# Worked Problems on a Greasy Strand Edged by Polar Loops

The target is a bacterial maltose acetyltransferase domain-containing protein, and the binder is a minibinder of 65 residues. Nobody has measured binding here: the structures and the outcomes alike come from a structure prediction model.

Target sequence: MKSEKEKMLTGEIYDCGDKELISRWHRAKELTRLYNQAPTDQPEVLDKILSELLGSRGENVWIAAPIHVDYGENIHIGNNCEINLNCTFLDCNTITIGDNTVIGAGSIITKSIPADSLAVGNPCKVIRQIQ

Starting binder sequence: GEVDLEEVVKDPRDVRALYFVGIDEDGNNYAFLELRSGEMYAIIISEDGIRAIPVESYEEVEALR

Here is the predicted structure of the unmutated complex.
């Protein structure tokens, strides 16, 4: 029997009021609150929070606070990525940000972004893929 | 006039700033792009594609939508 999280991640109909999903959502909101309030010149603190918040993160990833997410754990960020301030990840599905990608400030990310991209908007769209 | 974004941005390191500005009533997205050279553009994202228009300020992008 699939969990509600498994149903969510495969695009099936799921119960968003499921106890475990609500618990993960609250966990993500608390972690984002801590990240968004942390002093910006303390990279060890910021890295620790991001490691707990995100599903995975590559090398040389810069994420400018504030960041907004649903679950955080469904977000995977590749190497050499820049996520500008005030971005929102609507990660009720897996969202992967490919290597060497820049996301413009204020963007609403609803889908994965391929590698080597410059992307921006609501919904966030690739405006230039370089290479 | 309108320029070719592929000719304007040849290297991601040329980008100083990229900001989502807003959406017009037709759903077109407007963004502000500044290059390290100091050149600035409005980026307009529509169903028809992506347009880049030289501007002299962030405020000009807001005025276009």
């Amino acid at each position: 029997m699939k969990s509600e999280k498994e149903k969510m991640l495969t695009g099936e109909i799921y119960d968003c009021g499921d106890k475990e999903l609500i618990s993960r959502w609250h966990r993500a909101k608390e972690l984002t609150r801590l990240y968004n309030q942390a002093p910006t010149d303390q990279p060890e603190v910021l890295d620790k929070i991001l490691s707990e918040l995100l599903g995975s993160r590559g090398e040389n990833v810069w994420i400018a606070a504030p960041i907004h997410v649903d679950y955080g754990e469904n977000i995977h960020i590749g190497n050499n990525c820049e996520i500008n301030l005030n971005c929102t990840f609507l990660d009720c599905n897996t969202i992967t940000i490919g290597d060497n990608t820049v996301i413009g400030a204020g963007s609403i990310i609803t889908k994965s972004i391929p590698a080597d991209s410059l992307a921006v908007g609501n919904p966030c769209k690739v405006i230039r893929q370089i290479q | 006039g309108e320029v070719d974004l592929e000719e304007v941005v040849k290297d991601p390191r040329d980008v100083r700033a990229l900001y989502f500005v807003g959406i017009d009533e037709d759903g077109n997205n407007y963004a502000f792009l500044e290059l390290r050279s100091g050149e600035m553009y409005a980026i307009i994202i529509s169903e028809d594609g992506i347009r880049a228009i030289p501007v002299e300020s962030y405020e000009e992008v807001e005025a276009l939508r």

The site poses a mixed chemical problem. Target residues Leu118, Val120 and Ile127 offer greasy strand surface, which favors burying nonpolar side chains. Around them, the loop residues Ala105, Gly121, Asn122 and Pro123 offer small side chains and backbone polar groups, while Lys125 and Arg128 bring positive charge. A binder has to bury grease in the middle without leaving polar groups unsatisfied at the rim.

The starting binder sets its first strand beside target Ala105, with Leu18 and Phe20 both forming backbone hydrogen bonds there. Leu5, Ile43, Ile45 and Ile50 gather around target Ile127. In each problem below, a mutant is compared with the parent, meaning the best design so far.

## 1. Ile23→Val

Q: I'd be very thankful if you could tell me whether the Ile23→Val mutant is predicted to lose or gain affinity relative to the parent.

A: Neither; predicted affinity is about the same, and the parent stays. Ile23 lies on the binder's first strand, against target Asn122. Valine, slightly shorter, only grazes that residue. A plausible reading is that a greasy contact with a polar asparagine contributes little, so thinning it costs little.

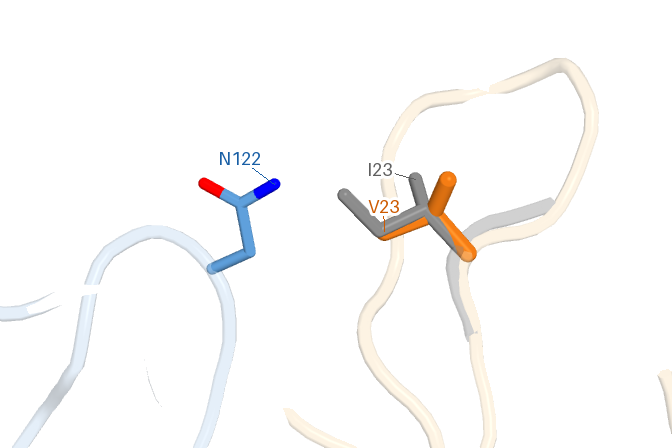
Ile23→Val beside target Asn122, with the old side chain in gray, the new one in orange and the target in blue. Throughout, dashed lines are the polar contacts of just the one model drawn; the text follows the consensus of the predictions, so the two can differ.

## 2. Leu5→Ser

Q: Characterise the predicted effect of Leu5→Ser on binding to the target.

A: Unfavourable: predicted binding suffers, and the parent stays. Leu5, in a binder loop, rests against target Ile127. Serine is small and polar, and it hardly reaches that residue. Ile45 picks up a contact with target Lys125, but this does not rescue the mutant. The likely cause is the loss of nonpolar burial against an isoleucine.

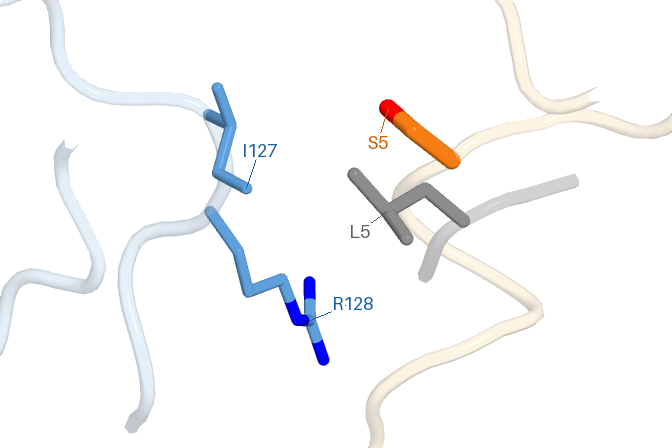
Leu5→Ser near target Ile127 and Arg128.

## 3. Ala31→Arg

Q: Is Ala31→Arg a predicted gain-of-affinity substitution?

A: No, it sharply reduces predicted affinity, and the parent stays. Ala31 sits on the binder's second strand, its small side chain against target Val120. With arginine there, the model no longer places the binder on the target with any certainty, so there are no new contacts to interpret. Presumably a long, charged side chain is too big and too polar for a place where alanine meets valine.

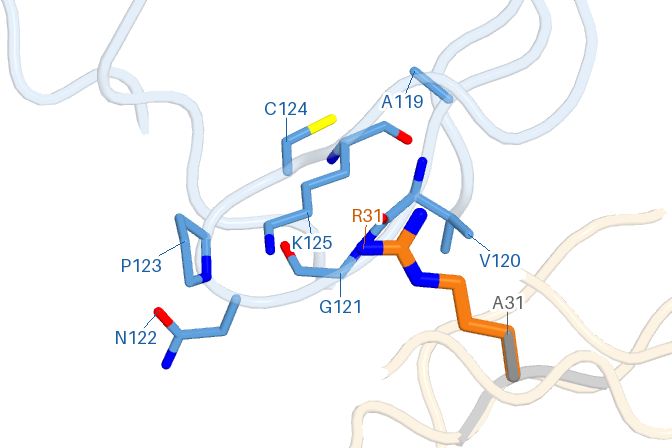
Ala31→Arg laid onto the parent's pose, near target residues including Val120, Asn122 and Lys125.

## 4. Phe20→Met

Q: I only have budget for mutants predicted to improve binding. Does Phe20→Met qualify?

A: It doesn't; predicted binding is roughly flat, and the parent stays. Phe20, on the first strand, shares a backbone-to-backbone hydrogen bond with target Ala105 and lies over Gly106, Gly121 and Asn122. Methionine keeps the hydrogen bond and both glycine contacts but gives up Asn122, while Leu5 gains a contact with target Arg128. Methionine is also large and nonpolar, which may be why it substitutes so evenly.

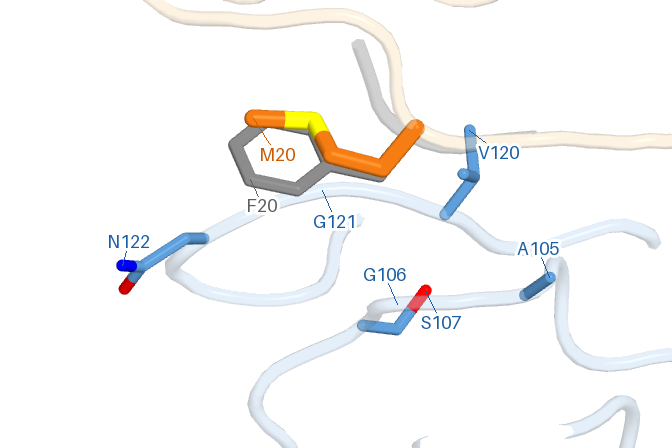
Phe20→Met near target Ala105, Gly106, Gly121 and Asn122.

## 5. Leu18→Ile

Q: Label the Leu18→Ile mutant as a predicted gain, loss or neutral with respect to binding.

A: Neutral, or very nearly so in the prediction; the parent stays. Leu18 is a central first-strand residue, touching target Gly104, Leu118, Val120 and Ile127 and sharing a backbone-to-backbone hydrogen bond with Ala105. Isoleucine retains all of this except the contact with Ile127. The two side chains have the same atoms in a different branching pattern, so similar nonpolar burial probably explains the tie.

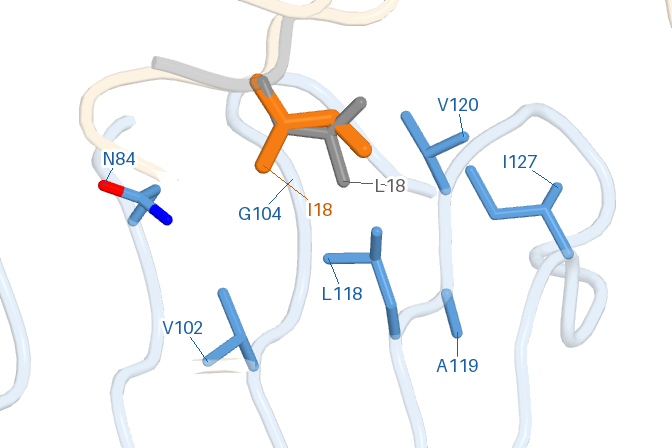
Leu18→Ile among target residues including Gly104, Leu118, Val120 and Ile127.

## 6. Ile45→Ala

Q: I'd be very thankful if you could tell me whether the Ile45→Ala mutant is predicted to lose or gain affinity relative to the parent.

A: It loses predicted affinity, and the parent stays. Ile45, on the third strand, covers target Ile127. Alanine is too short to do so and merely brushes Lys125. Leu5 gains a contact with target Arg128, yet the mutant still falls behind. The shortfall probably reflects lost nonpolar burial.

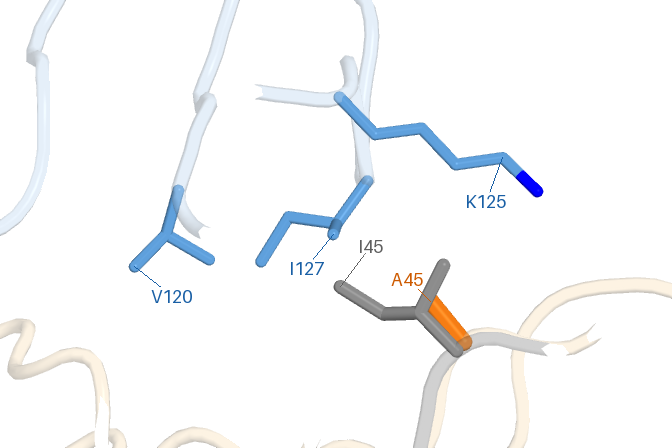
Ile45→Ala near target Val120, Lys125 and Ile127.

## 7. Asn29→Gln + Met40→Lys

Q: Characterise the predicted effect of Asn29→Gln + Met40→Lys on binding to the target.

A: Favourable: predicted binding improves, and this double mutant becomes the new parent. Asn29, on the second strand, uses its side chain to hydrogen bond to the backbone of target Asn122. Glutamine has the same amide group on a longer chain; it keeps that bond, adds one to the backbone of Pro123, and lies against Gly121 and Asn122. Met40, on the third strand, has no lasting contact with the target, and neither does Lys40. Ile23 loses its contact with Asn122. Glutamine's longer reach is a reasonable explanation, but the mutations are made together, so the credit cannot be divided.

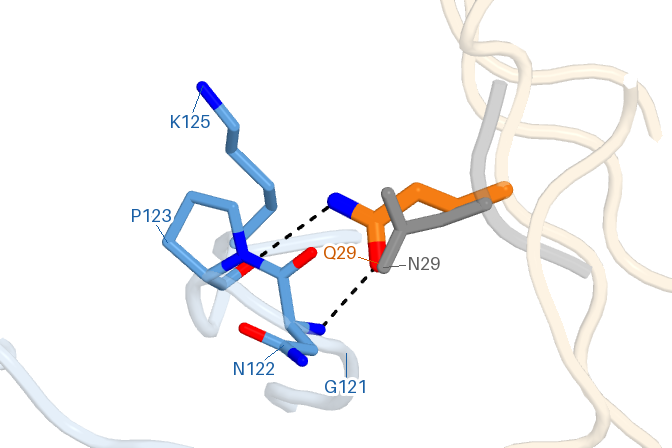
Asn29→Gln near target Gly121, Asn122, Pro123 and Lys125.

## 8. Leu5→Val + Ile50→Gln

Q: Is Leu5→Val + Ile50→Gln a predicted gain-of-affinity substitution pair?

A: No, it reduces predicted affinity, and the parent stays. Both parent residues, Leu5 in its loop and Ile50 on the fourth strand, lie against target Ile127. Val5 just skims Ile127 and Arg128. Gln50 keeps its contact with Ile127 and adds a side-chain hydrogen bond to that residue's backbone. Nearby, Glu6 loses a backbone hydrogen bond to Arg128, while Val9 gains a contact with the same residue. Weaker nonpolar cover over Ile127 may be to blame, though the pair does not show which mutation does the harm.

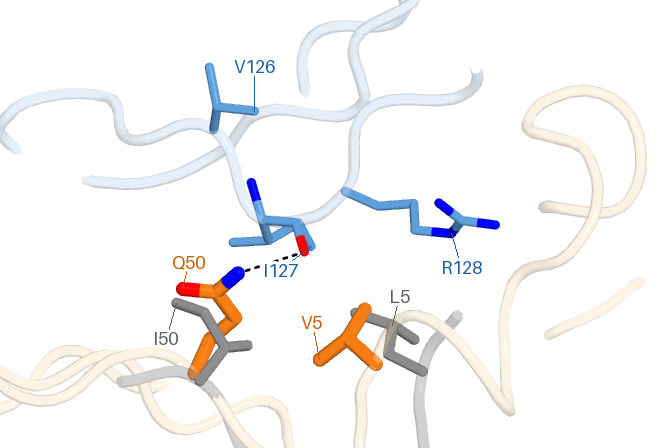
Leu5→Val and Ile50→Gln near target Val126, Ile127 and Arg128.

## 9. Pro12→Leu

Q: I only have budget for mutants predicted to improve binding. Does Pro12→Leu qualify?

A: It qualifies; predicted binding goes up, and the mutant becomes the new parent. Pro12 sits in a binder loop and touches target Ile130. Leucine holds that contact and extends to Val102, Ser117 and Leu118, while Val9 gains a contact with Arg128. The probable advantage is a longer nonpolar side chain among largely nonpolar neighbors.

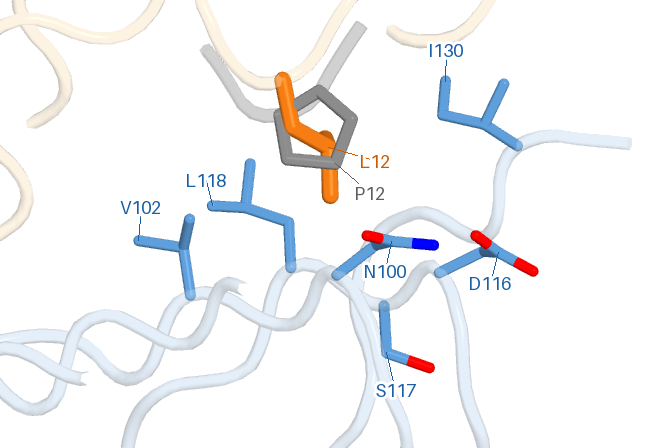
Pro12→Leu near target residues including Val102, Ser117, Leu118 and Ile130.

## 10. Leu5→Gln

Q: Label the Leu5→Gln mutant as a predicted gain, loss or neutral with respect to binding.

A: Loss, according to the prediction; the parent stays. Leu5 again starts against target Ile127. Glutamine swaps that greasy contact for a side-chain hydrogen bond to the backbone of Ile127. Val9 gains a contact with Leu118 and Ile23 regains one with Asn122, but neither makes up the difference. It seems that a polar side chain, even one that finds a hydrogen bond, is a poor trade for leucine here.

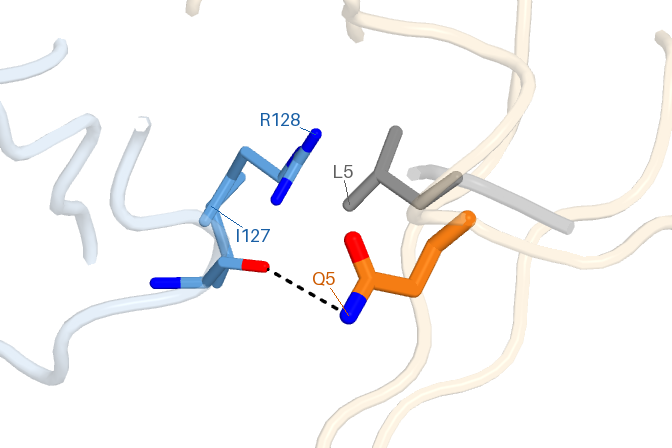
Leu5→Gln near target Ile127 and Arg128.

## 11. Ala31→Pro

Q: I'd be very thankful if you could tell me whether the Ala31→Pro mutant is predicted to lose or gain affinity relative to the parent.

A: It loses a great deal of predicted affinity, and the parent stays. Ala31 touches target Val120 from the second strand, and proline still does. Ile23 even gains a contact with Asn122. The contacts therefore do not explain the drop. One likely cause lies within the binder: proline has no backbone N–H to give and fits poorly in most strands.

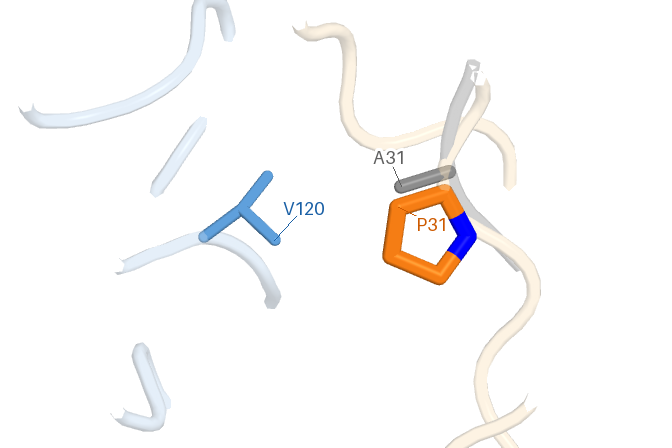
Ala31→Pro beside target Val120.

## 12. Ala31→Ile

Q: Characterise the predicted effect of Ala31→Ile on binding to the target.

A: Unfavourable: predicted binding suffers, and the parent stays. Isoleucine keeps alanine's contact with target Val120, and new contacts appear elsewhere: Val9 with Leu118, Ile23 with Asn122, and Ile45 with Lys125. Leu18, however, loses its contact with Ile127. The side chain is nonpolar, so polarity is not the issue; its extra bulk may push neighboring residues out of their best places.

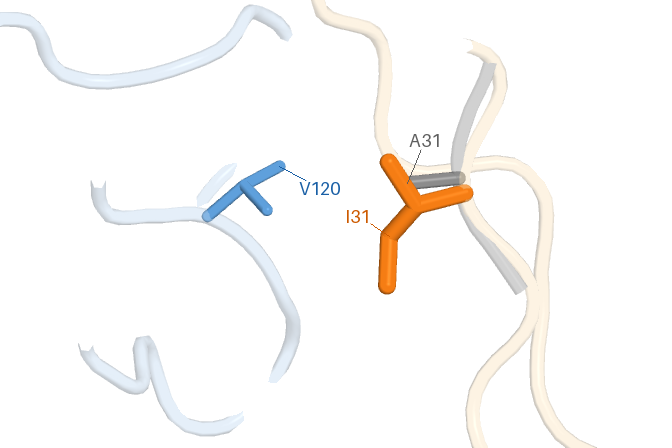
Ala31→Ile beside target Val120.

## 13. Tyr19→Glu

Q: Is Tyr19→Glu a predicted gain-of-affinity substitution?

A: Yes, predicted affinity improves, and the mutant becomes the new parent. Tyr19, on the first strand, lies against target Ala105. Glutamate replaces a large aromatic ring with a smaller, negatively charged side chain, yet touches the same alanine. No other contact changes, so the listed contacts leave the gain unexplained.

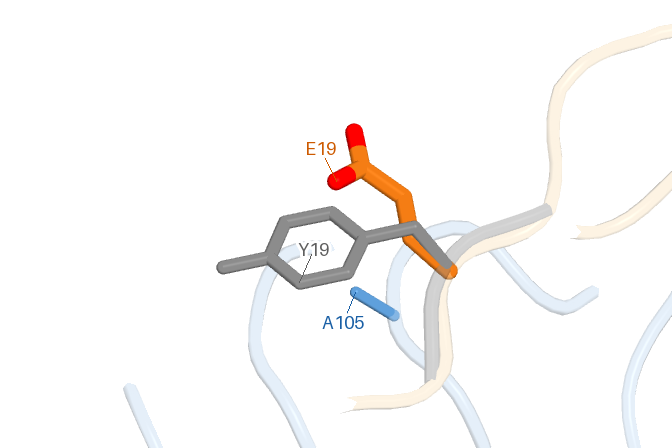
Tyr19→Glu beside target Ala105.

## 14. Ile50→Val

Q: I only have budget for mutants predicted to improve binding. Does Ile50→Val qualify?

A: It doesn't; predicted binding is about level, and the parent stays. Ile50, on the fourth strand, rests on target Ile127, and valine does the same. Both are branched and nonpolar, so the slightly smaller side chain probably still gives enough cover.

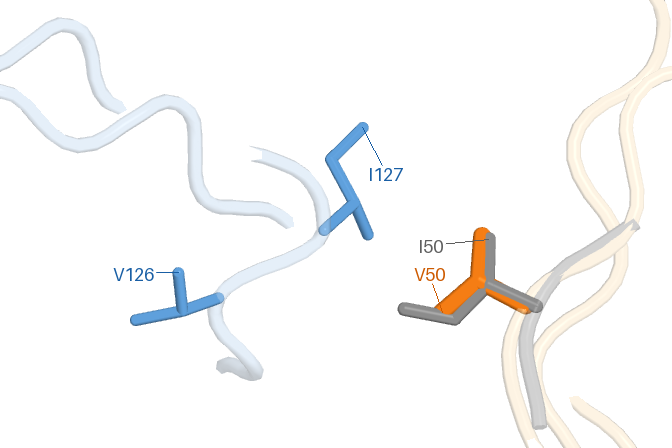
Ile50→Val near target Val126 and Ile127.

## 15. Ile23→Val, in the current parent

Q: Label the Ile23→Val mutant as a predicted gain, loss or neutral with respect to binding.

A: Neutral, near enough, in the prediction; the parent stays. The parent has changed since this mutation was first tried, but Ile23 once more touches target Asn122. Valine makes no lasting contact with the target at all. That the result holds in both backgrounds suggests that this contact carries little weight.

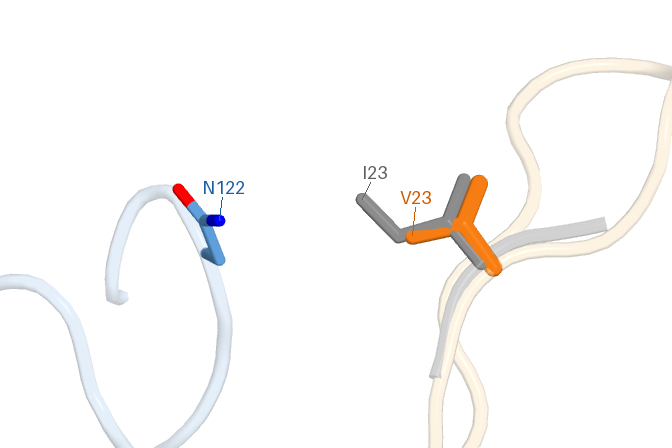
Ile23→Val beside target Asn122, in the later parent.

## 16. Phe20→Tyr

Q: I'd be very thankful if you could tell me whether the Phe20→Tyr mutant is predicted to lose or gain affinity relative to the parent.

A: Neither, to any clear extent; predicted affinity is about the same, and the parent stays. Phe20 shares its backbone-to-backbone hydrogen bond with target Ala105 and covers Gly121 and Asn122. Tyrosine reproduces every one of these contacts. It is phenylalanine plus a hydroxyl group, and that group makes no recorded hydrogen bond to the target, which fits the lack of change.

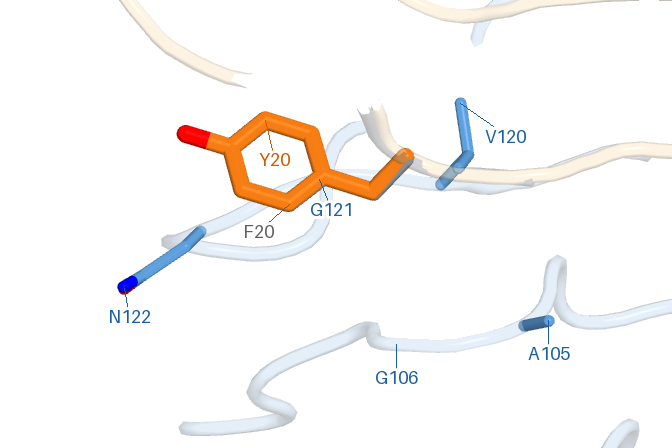
Phe20→Tyr near target residues including Ala105, Gly121 and Asn122.

## 17. Leu5→Phe

Q: Characterise the predicted effect of Leu5→Phe on binding to the target.

A: Unfavourable: predicted binding suffers, and the parent stays. Phenylalanine keeps leucine's contact with target Ile127 and adds Arg128. Glu6 gains a backbone hydrogen bond to Arg128, and Val9 a contact with Leu118, but Ile43 loses its hold on Ile127. The larger ring may crowd its neighbor, so more contact at one position need not mean better predicted binding overall.

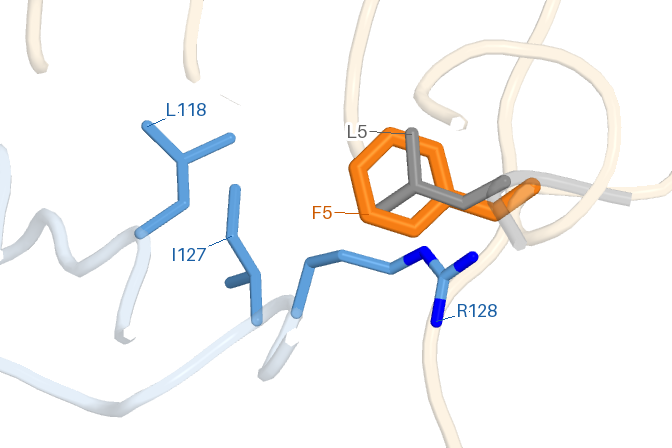
Leu5→Phe near target Leu118, Ile127 and Arg128.

## The design that remains

The best design carries Asn29→Gln, Met40→Lys, Pro12→Leu and Tyr19→Glu, and is predicted to bind far better than the starting binder.

Final binder sequence: GEVDLEEVVKDLRDVRALEFVGIDEDGNQYAFLELRSGEKYAIIISEDGIRAIPVESYEEVEALR

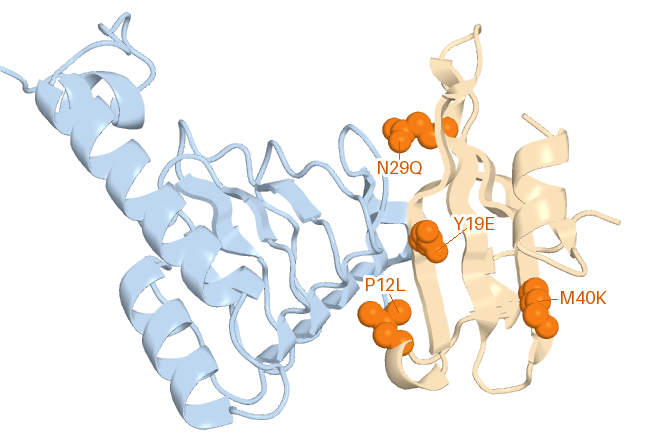
The whole final complex, with the target in pale blue, the binder in pale orange and the side chains that differ from the start as orange spheres.

## What this target wants from a binder

The predictions favor a nonpolar cluster over target Ile127. Leucine is the best side chain tried at binder position 5: serine, glutamine and phenylalanine all do worse, as does valine when paired with a change at position 50. Position 45 needs more bulk than alanine. Position 50 accepts isoleucine or valine; glutamine there is tested only within that losing pair, so its own effect stays open.

On the first strand, position 18 accepts leucine or isoleucine, and position 20 accepts phenylalanine, methionine or tyrosine. All of these keep the backbone pairing with target Ala105. Position 23 tolerates valine as well as isoleucine. Position 19 favors glutamate over tyrosine, for reasons the contacts do not reveal.

Position 31, facing target Val120, calls for a small side chain. Alanine outperforms isoleucine, and arginine and proline are the choices to avoid most firmly.

At the rim, leucine at position 12 is favored over proline, and it keeps its contact with target Ile130 in the final model. Glutamine at position 29 suits the exposed backbone of Asn122 and Pro123, although its benefit is never separated from that of Lys40. In short, the predictions favor well-fitted grease over Ile127, a small residue facing Val120, and a polar side chain long enough to reach the loop backbone.